# Side-chain substitutions in a minibinder against a TetR family regulator

The target is a TetR family transcriptional regulator from Eubacteriales.

Target sequence: MRTKDEENEQRQRQQILNTAWQLFYQKGYQNTTMEDILRGARCSKGRFYYYFHAKAELLDSLYEIFDQKYIELYGLICREAHARDQLLEINRYMFQFLSNEIGAELLTSLYISQLSGTTGISFWGEERAVRRILSSIVSQGQKLGQLTAKLDCSQIVTDIIEEERSLLISWCLAKGEYDLTEASMPKLERFYRSYRED

Starting binder: MTKAEYLDRFDDLTYRMARAESGDELARLAAETLAAARRAGADHGIDPDLIDDLDDATEEPDPKTALIRFMETLFKIMGALDR

Folding the sequences together gives this model.
Amino acid sequence: MRTKDEENEQRQRQQILNTAWQLFYQKGYQNTTMEDILRGARCSKGRFYYYFHAKAELLDSLYEIFDQKYIELYGLICREAHARDQLLEINRYMFQFLSNEIGAELLTSLYISQLSGTTGISFWGEERAVRRILSSIVSQGQKLGQLTAKLDCSQIVTDIIEEERSLLISWCLAKGEYDLTEASMPKLERFYRSYRED
Amino acid sequence: MTKAEYLDRFDDLTYRMARAESGDELARLAAETLAAARRAGADHGIDPDLIDDLDDATEEPDPKTALIRFMETLFKIMGALDR
Repeated sequence: MRTKDEENEQRQRQQILNTAWQLFYQKGYQNTTMEDILRGARCSKGRFYYYFHAKAELLDSLYEIFDQKYIELYGLICREAHARDQLLEINRYMFQFLSNEIGAELLTSLYISQLSGTTGISFWGEERAVRRILSSIVSQGQKLGQLTAKLDCSQIVTDIIEEERSLLISWCLAKGEYDLTEASMPKLERFYRSYRED
Repeated sequence: MTKAEYLDRFDDLTYRMARAESGDELARLAAETLAAARRAGADHGIDPDLIDDLDDATEEPDPKTALIRFMETLFKIMGALDR
């Protein structure tokens, strides 16, 4: 059972994150100073360091937001639809969210932080909502004969995550100067043909 | 119940919780999920700290935060079963 003090700490942590997110969206990750975050969150430096070791650690919390979004989208998809269509719908909504609410600059900062090697398992980790949700869709599709059974479910899920990452990195390299969803969905449609029923 | 049967059950429950439209429905589904997780722990030796964390998530006062914590903990339990 969580104590009242632990509940207050989680709320304070979340308030810092929400403030930082708004600033990152408004003025960019690089342009947001520690002082901006402290002032906006009405938080002392000591309080901040109680929750986070550095500004870059706020980027790692992006995965919490991505998990929340995948859980929301999972509740919105039609599980009676063909597994490929369920996957494409998840991809489309997630790309729309990333382009509209996160942006290429912030996503680039996240990738740089991950490639710098400090965050452990948070780089599209095995226990993340995305992996479990994709596994549920792929596994059901294989059981129903909608997706090939010749590959392990876990391998197909890994392939999907790597394909998404490749498309997102290309978009980040272009600094978001093309429509992520319009450019990516035809590529994903071709990609999924490799996993069609046997 | 086998590990695979529990994993199928948890897949169904996570989808139904993600789709729940009321706090009462979500609470009922969470209670059903917790009961199933306890049985899975007894049947297959899941770390009791994970089961305790799942129970603790039901006490989170913000419904959206509660769902996220519950789902994340459930995914860890499912990972343990999947081994």

Every structure and effect described here comes from computational prediction rather than measurement.

## Variant 1

Binder helix 4 takes three substitutions: Ile68 to Val, Glu72 to Ile and Phe75 to Met. Ile68 rests on target Gln68 and Ile71, Glu72 lies near target Asp67, and Phe75 meets target Ala129 and Arg132.

The variant is predicted to bind more weakly than the starting design, which is retained. No reliable pose emerges, so contacts cannot explain the loss.

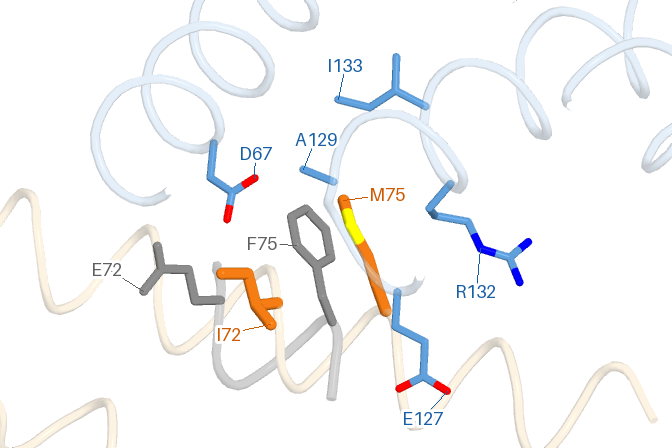
Phe75 to Met and Glu72 to Ile, with old side chains gray, new ones orange, and target residues including Asp67, Ala129 and Arg132 blue. Throughout, dashed lines are the polar contacts of just the one model drawn; the discussion ignores those that don't recur across predictions.

## Variant 2

In a binder loop, Glu60 to Trp replaces a residue that forms a salt bridge with target Arg2.

Predicted binding is about the same, and the substitution is not kept. Trp60 lies against target Arg2 and Gln10, perhaps trading a charge pair for surface contact of similar worth.

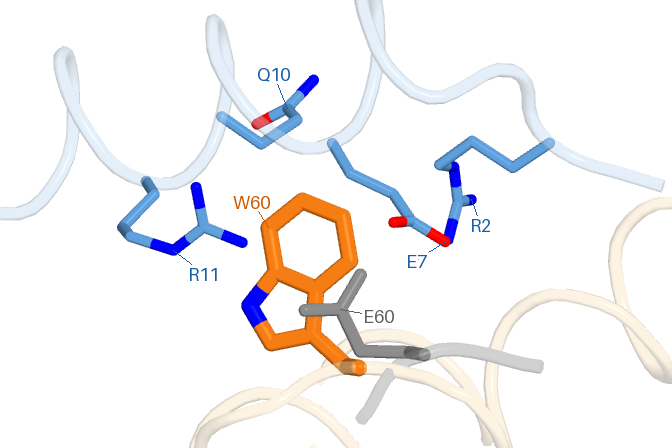
Glu60 to Trp, beside target Arg2 and Gln10.

## Variant 3

Glu72 to Leu changes the helix 4 residue whose negative charge sits close to that of target Asp67.

This variant is predicted to bind more tightly and becomes the best design so far. Leu72 nestles against target Asp67 and Ile71, probably relieving repulsion while adding nonpolar contact. Isoleucine also removes the charge in variant 1, but two accompanying substitutions obscure its effect.

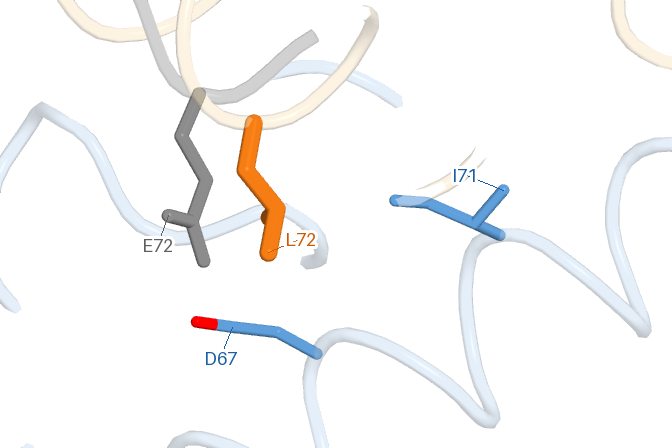
Glu72 to Leu, beside target Asp67 and Ile71.

## Variant 4

Glu59 to Lys in helix 3 accompanies Gly79 to Pro and Asp82 to Asn in helix 4. Glu59 grazes target Met1, while Gly79 grazes target Arg132, the salt-bridge partner of Asp82.

Binding is predicted to be essentially unchanged, and none is adopted. Pro79 touches target Glu126, but Lys59 and Asn82 find no lasting partner, and binder Met78 leaves target Arg132. Gains and losses may cancel.

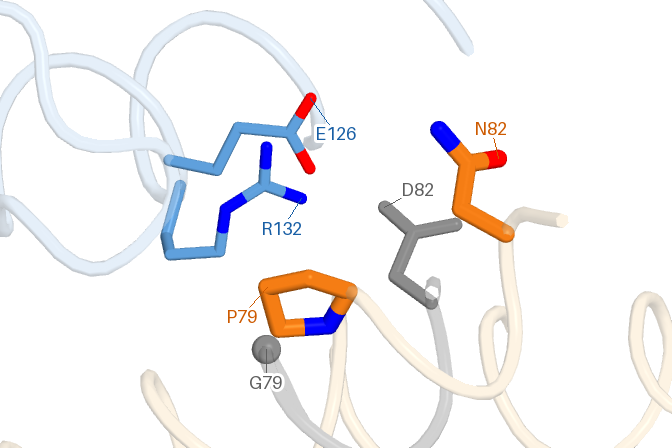
Gly79 to Pro and Asp82 to Asn, beside target Glu126 and Arg132.

## Variant 5

Ala18 to Met and Arg19 to Gly in helix 1 join Met78 to Gln in helix 4. Ala18 scarcely reaches target Ile71, Tyr74 and Gly75, Arg19 rests on target Gly75, and Met78 on target Arg132.

Predicted to bind far more tightly, this becomes the best design so far. Met18 fits against target Ile71 and Tyr74, with a backbone hydrogen bond to target Arg79. Gly19 makes little contact, Gln78 stays on target Arg132, and binder Asp11 gains hydrogen bonds to target Ser135 and Ser136. Methionine plausibly covers a nonpolar patch that alanine is too short to fill, although its contribution is not isolated.

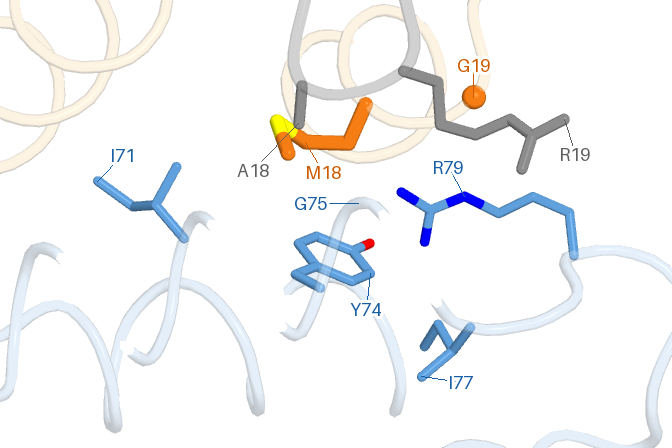
Ala18 to Met and Arg19 to Gly, beside target Ile71, Tyr74, Gly75 and Arg79.

## Variant 6

Helix 4 receives Ile68 to Tyr and Asp82 to Thr. Ile68 touches target Gln68, and Asp82 pairs with target Arg132 while lying against the like-charged target Glu126.

The prediction is for weaker binding, so both are dropped. Tyr68 adds contact with target Ile71, but Thr82 retains only target Glu126. The lost salt bridge may matter, yet variant 4 tolerates its removal, so tyrosine's bulk could also be responsible.

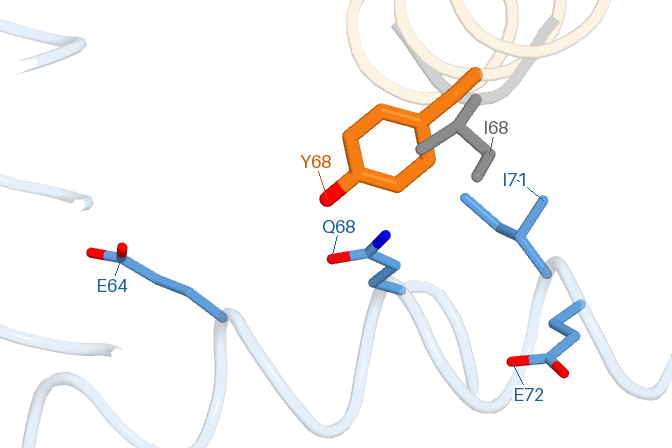
Ile68 to Tyr, beside target Gln68 and Ile71.

## Variant 7

Tyr15 to His and Met18 to Val alter helix 1. Tyr15 hydrogen-bonds to target Gln86 and the Arg79 backbone and touches target Gln140, while Met18 covers target Ile71 and Tyr74.

The variant is predicted to bind far more weakly and is set aside. His15 meets target Tyr74 and Arg79 without tyrosine's hydrogen bonds, and Val18 meets target Tyr74 and Gly75 but misses Ile71. Both replacements may be too short to reach the original partners.

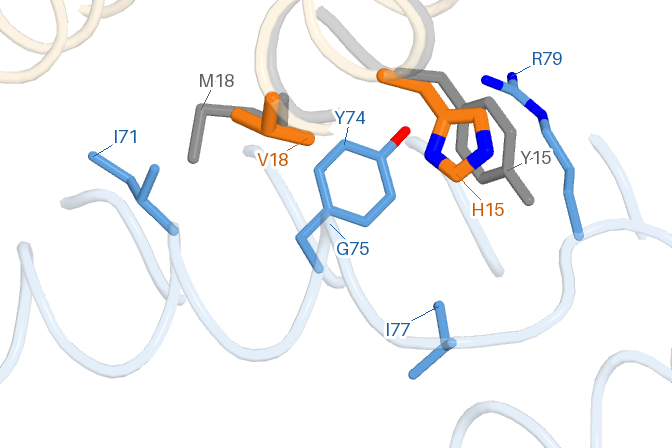
Tyr15 to His and Met18 to Val near target Ile71, Tyr74 and Arg79, with the old binder laid onto the new pose.

## Variant 8

Thr14 to Asn in helix 1 is paired with Gln78 to Trp in helix 4. The old residues lie against target Ser136 and Arg132, respectively.

Much weaker binding is predicted, and neither is kept. Tryptophan might crowd the interface, but the binder's placement is too uncertain to establish a cause.

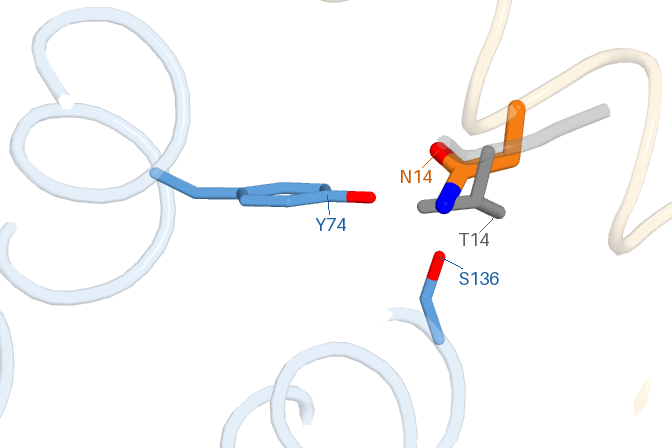
Thr14 to Asn, with target Tyr74 and Ser136.

## Variant 9

Helix 1 takes Asp11 to Asn, Met18 to Ala and Gly19 to Leu. Asp11 sits among target Ser135, Ser136 and Ser139, Met18 spans target Ile71 and Tyr74, and Gly19 brushes target Arg79.

This combination is predicted to bind far more weakly and is discarded. Asn11 remains among the serines but loses the hydrogen bond to Ser135, and Ala18 reaches only Tyr74. Leu19 gains contact with target Arg79, apparently too little to compensate.

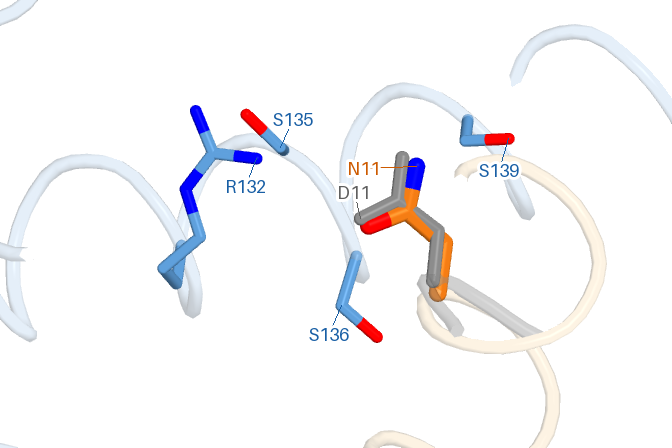
Asp11 to Asn, beside target Ser135, Ser136 and Ser139.

## Variant 10

Tyr15 to Gln, Met18 to Ala and Asp82 to Arg involve helices 1 and 4. Tyr15 hydrogen-bonds to target Arg79 and Gln86, Met18 contacts target Ile71 and Tyr74, and Asp82 pairs with target Arg132.

Predicted binding weakens sharply, leaving the best design so far unchanged. There is no dependable pose to interpret, though disturbing three contact sites together is a plausible cause.

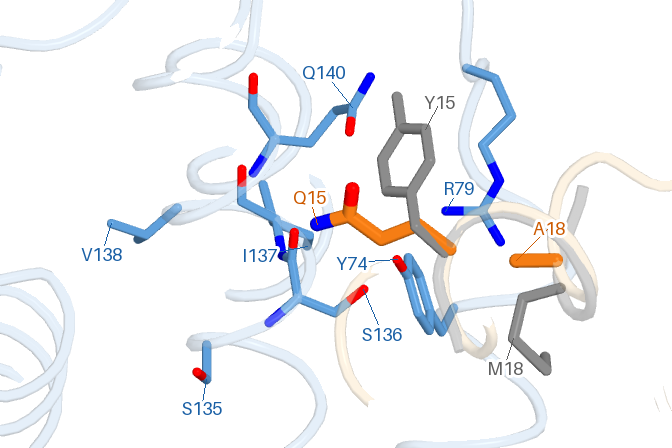
Tyr15 to Gln and Met18 to Ala near target Tyr74, Arg79 and Gln140, with the variant laid onto the earlier design's pose.

## Variant 11

Met18 to Ala and Gln78 to Met restore two starting residues. Met18 lies on target Ile71 and Tyr74, and Gln78 on target Arg132.

The variant is predicted to bind much more weakly and is not retained. Met78 still touches target Arg132, whereas Ala18 loses target Ile71, and binder Asp11, Thr14 and Phe75 also shed contacts. Gly19 alone thus seems insufficient for the gain in variant 5. The contacts point toward Met18, without excluding Gln78.

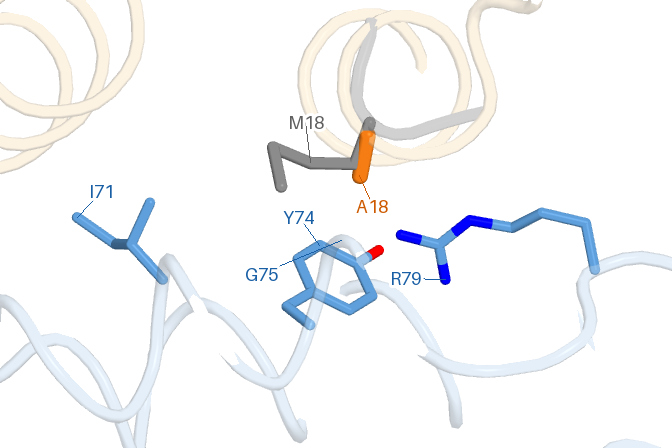
Met18 to Ala, beside target Ile71, Tyr74 and Arg79.

## Variant 12

Asp8 to Gln in helix 1 accompanies Arg69 to Gln and Phe75 to Asn in helix 4. Asp8 forms a salt bridge with target Lys143, Arg69 has no regular partner, and Phe75 sits among target Ile71, Ala129, Arg132 and Ile133.

Far weaker binding is expected, and all three are dropped. The pose is unreliable, but losing a charge pair and putting a small polar group on a largely nonpolar patch could both be costly.

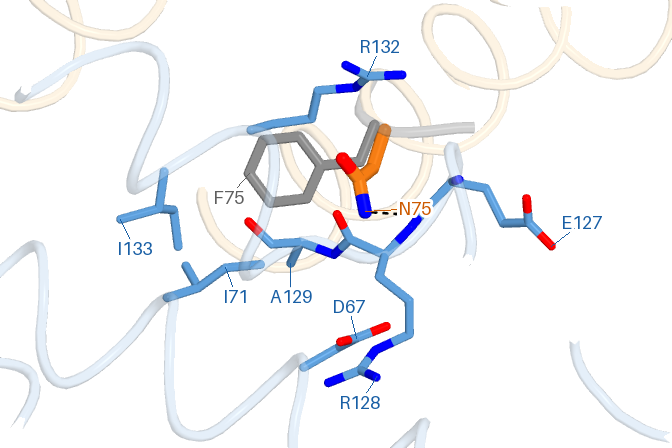
Phe75 to Asn, with target Ile71, Ala129, Arg132 and Ile133.

## Variant 13

Arg16 to Asp in helix 1 comes with Ala36 to Val in helix 2. Neither old residue consistently touches the target.

The variant is predicted to bind more tightly and becomes the best design so far. Asp16 just reaches target Arg79, Val36 makes no lasting contact, and binder Asp12 gains a salt bridge with target Lys143. A more negative helix 1 may suit these basic residues, though Val36 could contribute through the binder's fold.

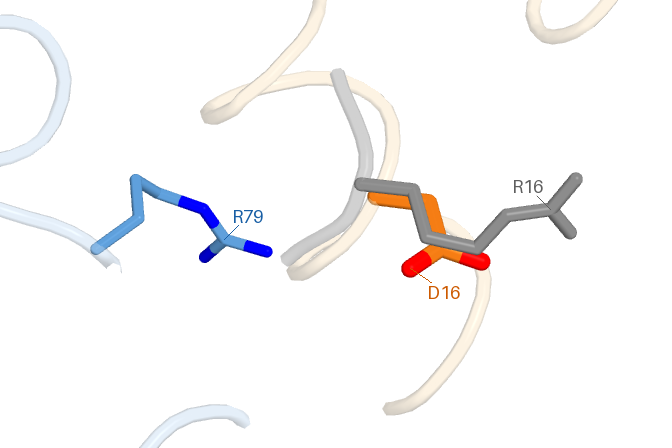
Arg16 to Asp, beside target Arg79.

## Variant 14

Gly79 to Arg changes a position in binder helix 4 that only skims target Glu126 and Glu127.

Predicted to bind far more weakly, the variant is rejected. The new arginine forms a salt bridge with target Glu127, while binder Asp11 loses target Ser139 and binder Asp82 leaves target Glu126. These changes do not clearly explain so large a loss. Since compact proline is tolerated in variant 4, arginine's length or charge may disturb the fit.

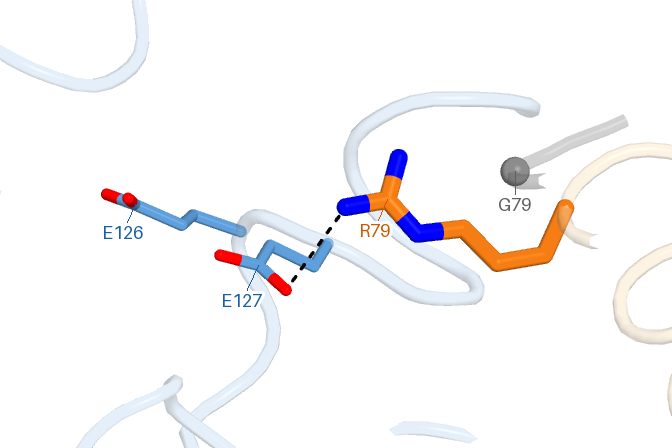
Gly79 to Arg, beside target Glu126 and Glu127.

## Variant 15

Asp82 to Arg reverses a charge at the end of helix 4, where aspartate touches target Glu126 and pairs with target Arg132.

The variant is predicted to bind much more weakly, so aspartate stays. Arg82 pairs with target Glu126 but brings its positive charge close to target Arg132. Because neutral asparagine is tolerated in variant 4, repulsion or added bulk seems a likelier cause than the missing bridge to Arg132 alone.

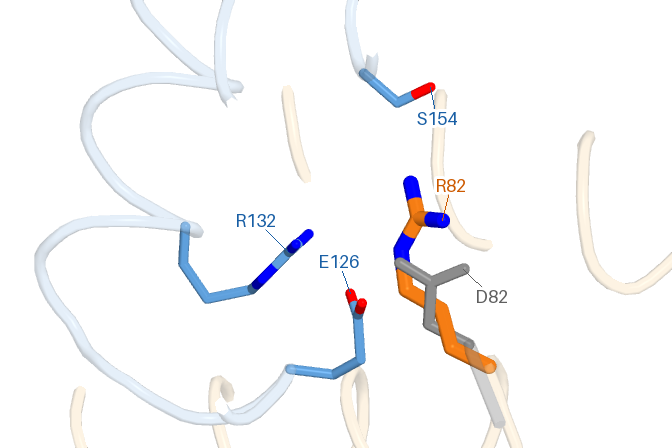
Asp82 to Arg, beside target Glu126 and Arg132.

## What the target favors

The best design overall is variant 13, predicted to bind far more tightly than the start. It carries Arg16 to Asp, Ala18 to Met, Arg19 to Gly, Ala36 to Val, Glu72 to Leu and Met78 to Gln.

Final binder: MTKAEYLDRFDDLTYDMMGAESGDELARLAAETLAVARRAGADHGIDPDLIDDLDDATEEPDPKTALIRFMLTLFKIQGALDR

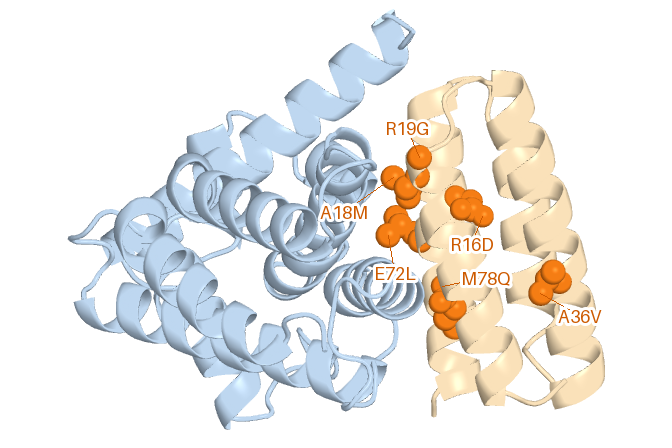
The final complex, with the target pale blue, the binder pale orange, and side chains that differ from the start as orange spheres.

The predictions favor a nonpolar center built from binder helices 1 and 4. Met18, Met71, Leu72 and Phe75 gather around target Ile71, with the long Met18 also reaching target Tyr74 and the Phe75 ring covering target Ala129 and Ile133.

Around this center, they favor matched polar groups. Binder Tyr15 hydrogen-bonds to target Arg79 and Gln86, and binder Asp11 to target Ser135. The acidic binder residues Asp8 and Asp12 pair with target Lys143, while binder Gln78 and Asp82 meet target Arg132.

Single substitutions argue against glutamate at binder position 72 and against arginine at 79 or 82, even where it gains a salt bridge. The predictions also disfavor smaller side chains at 15, 18 and 75, although that evidence comes only from combined substitutions.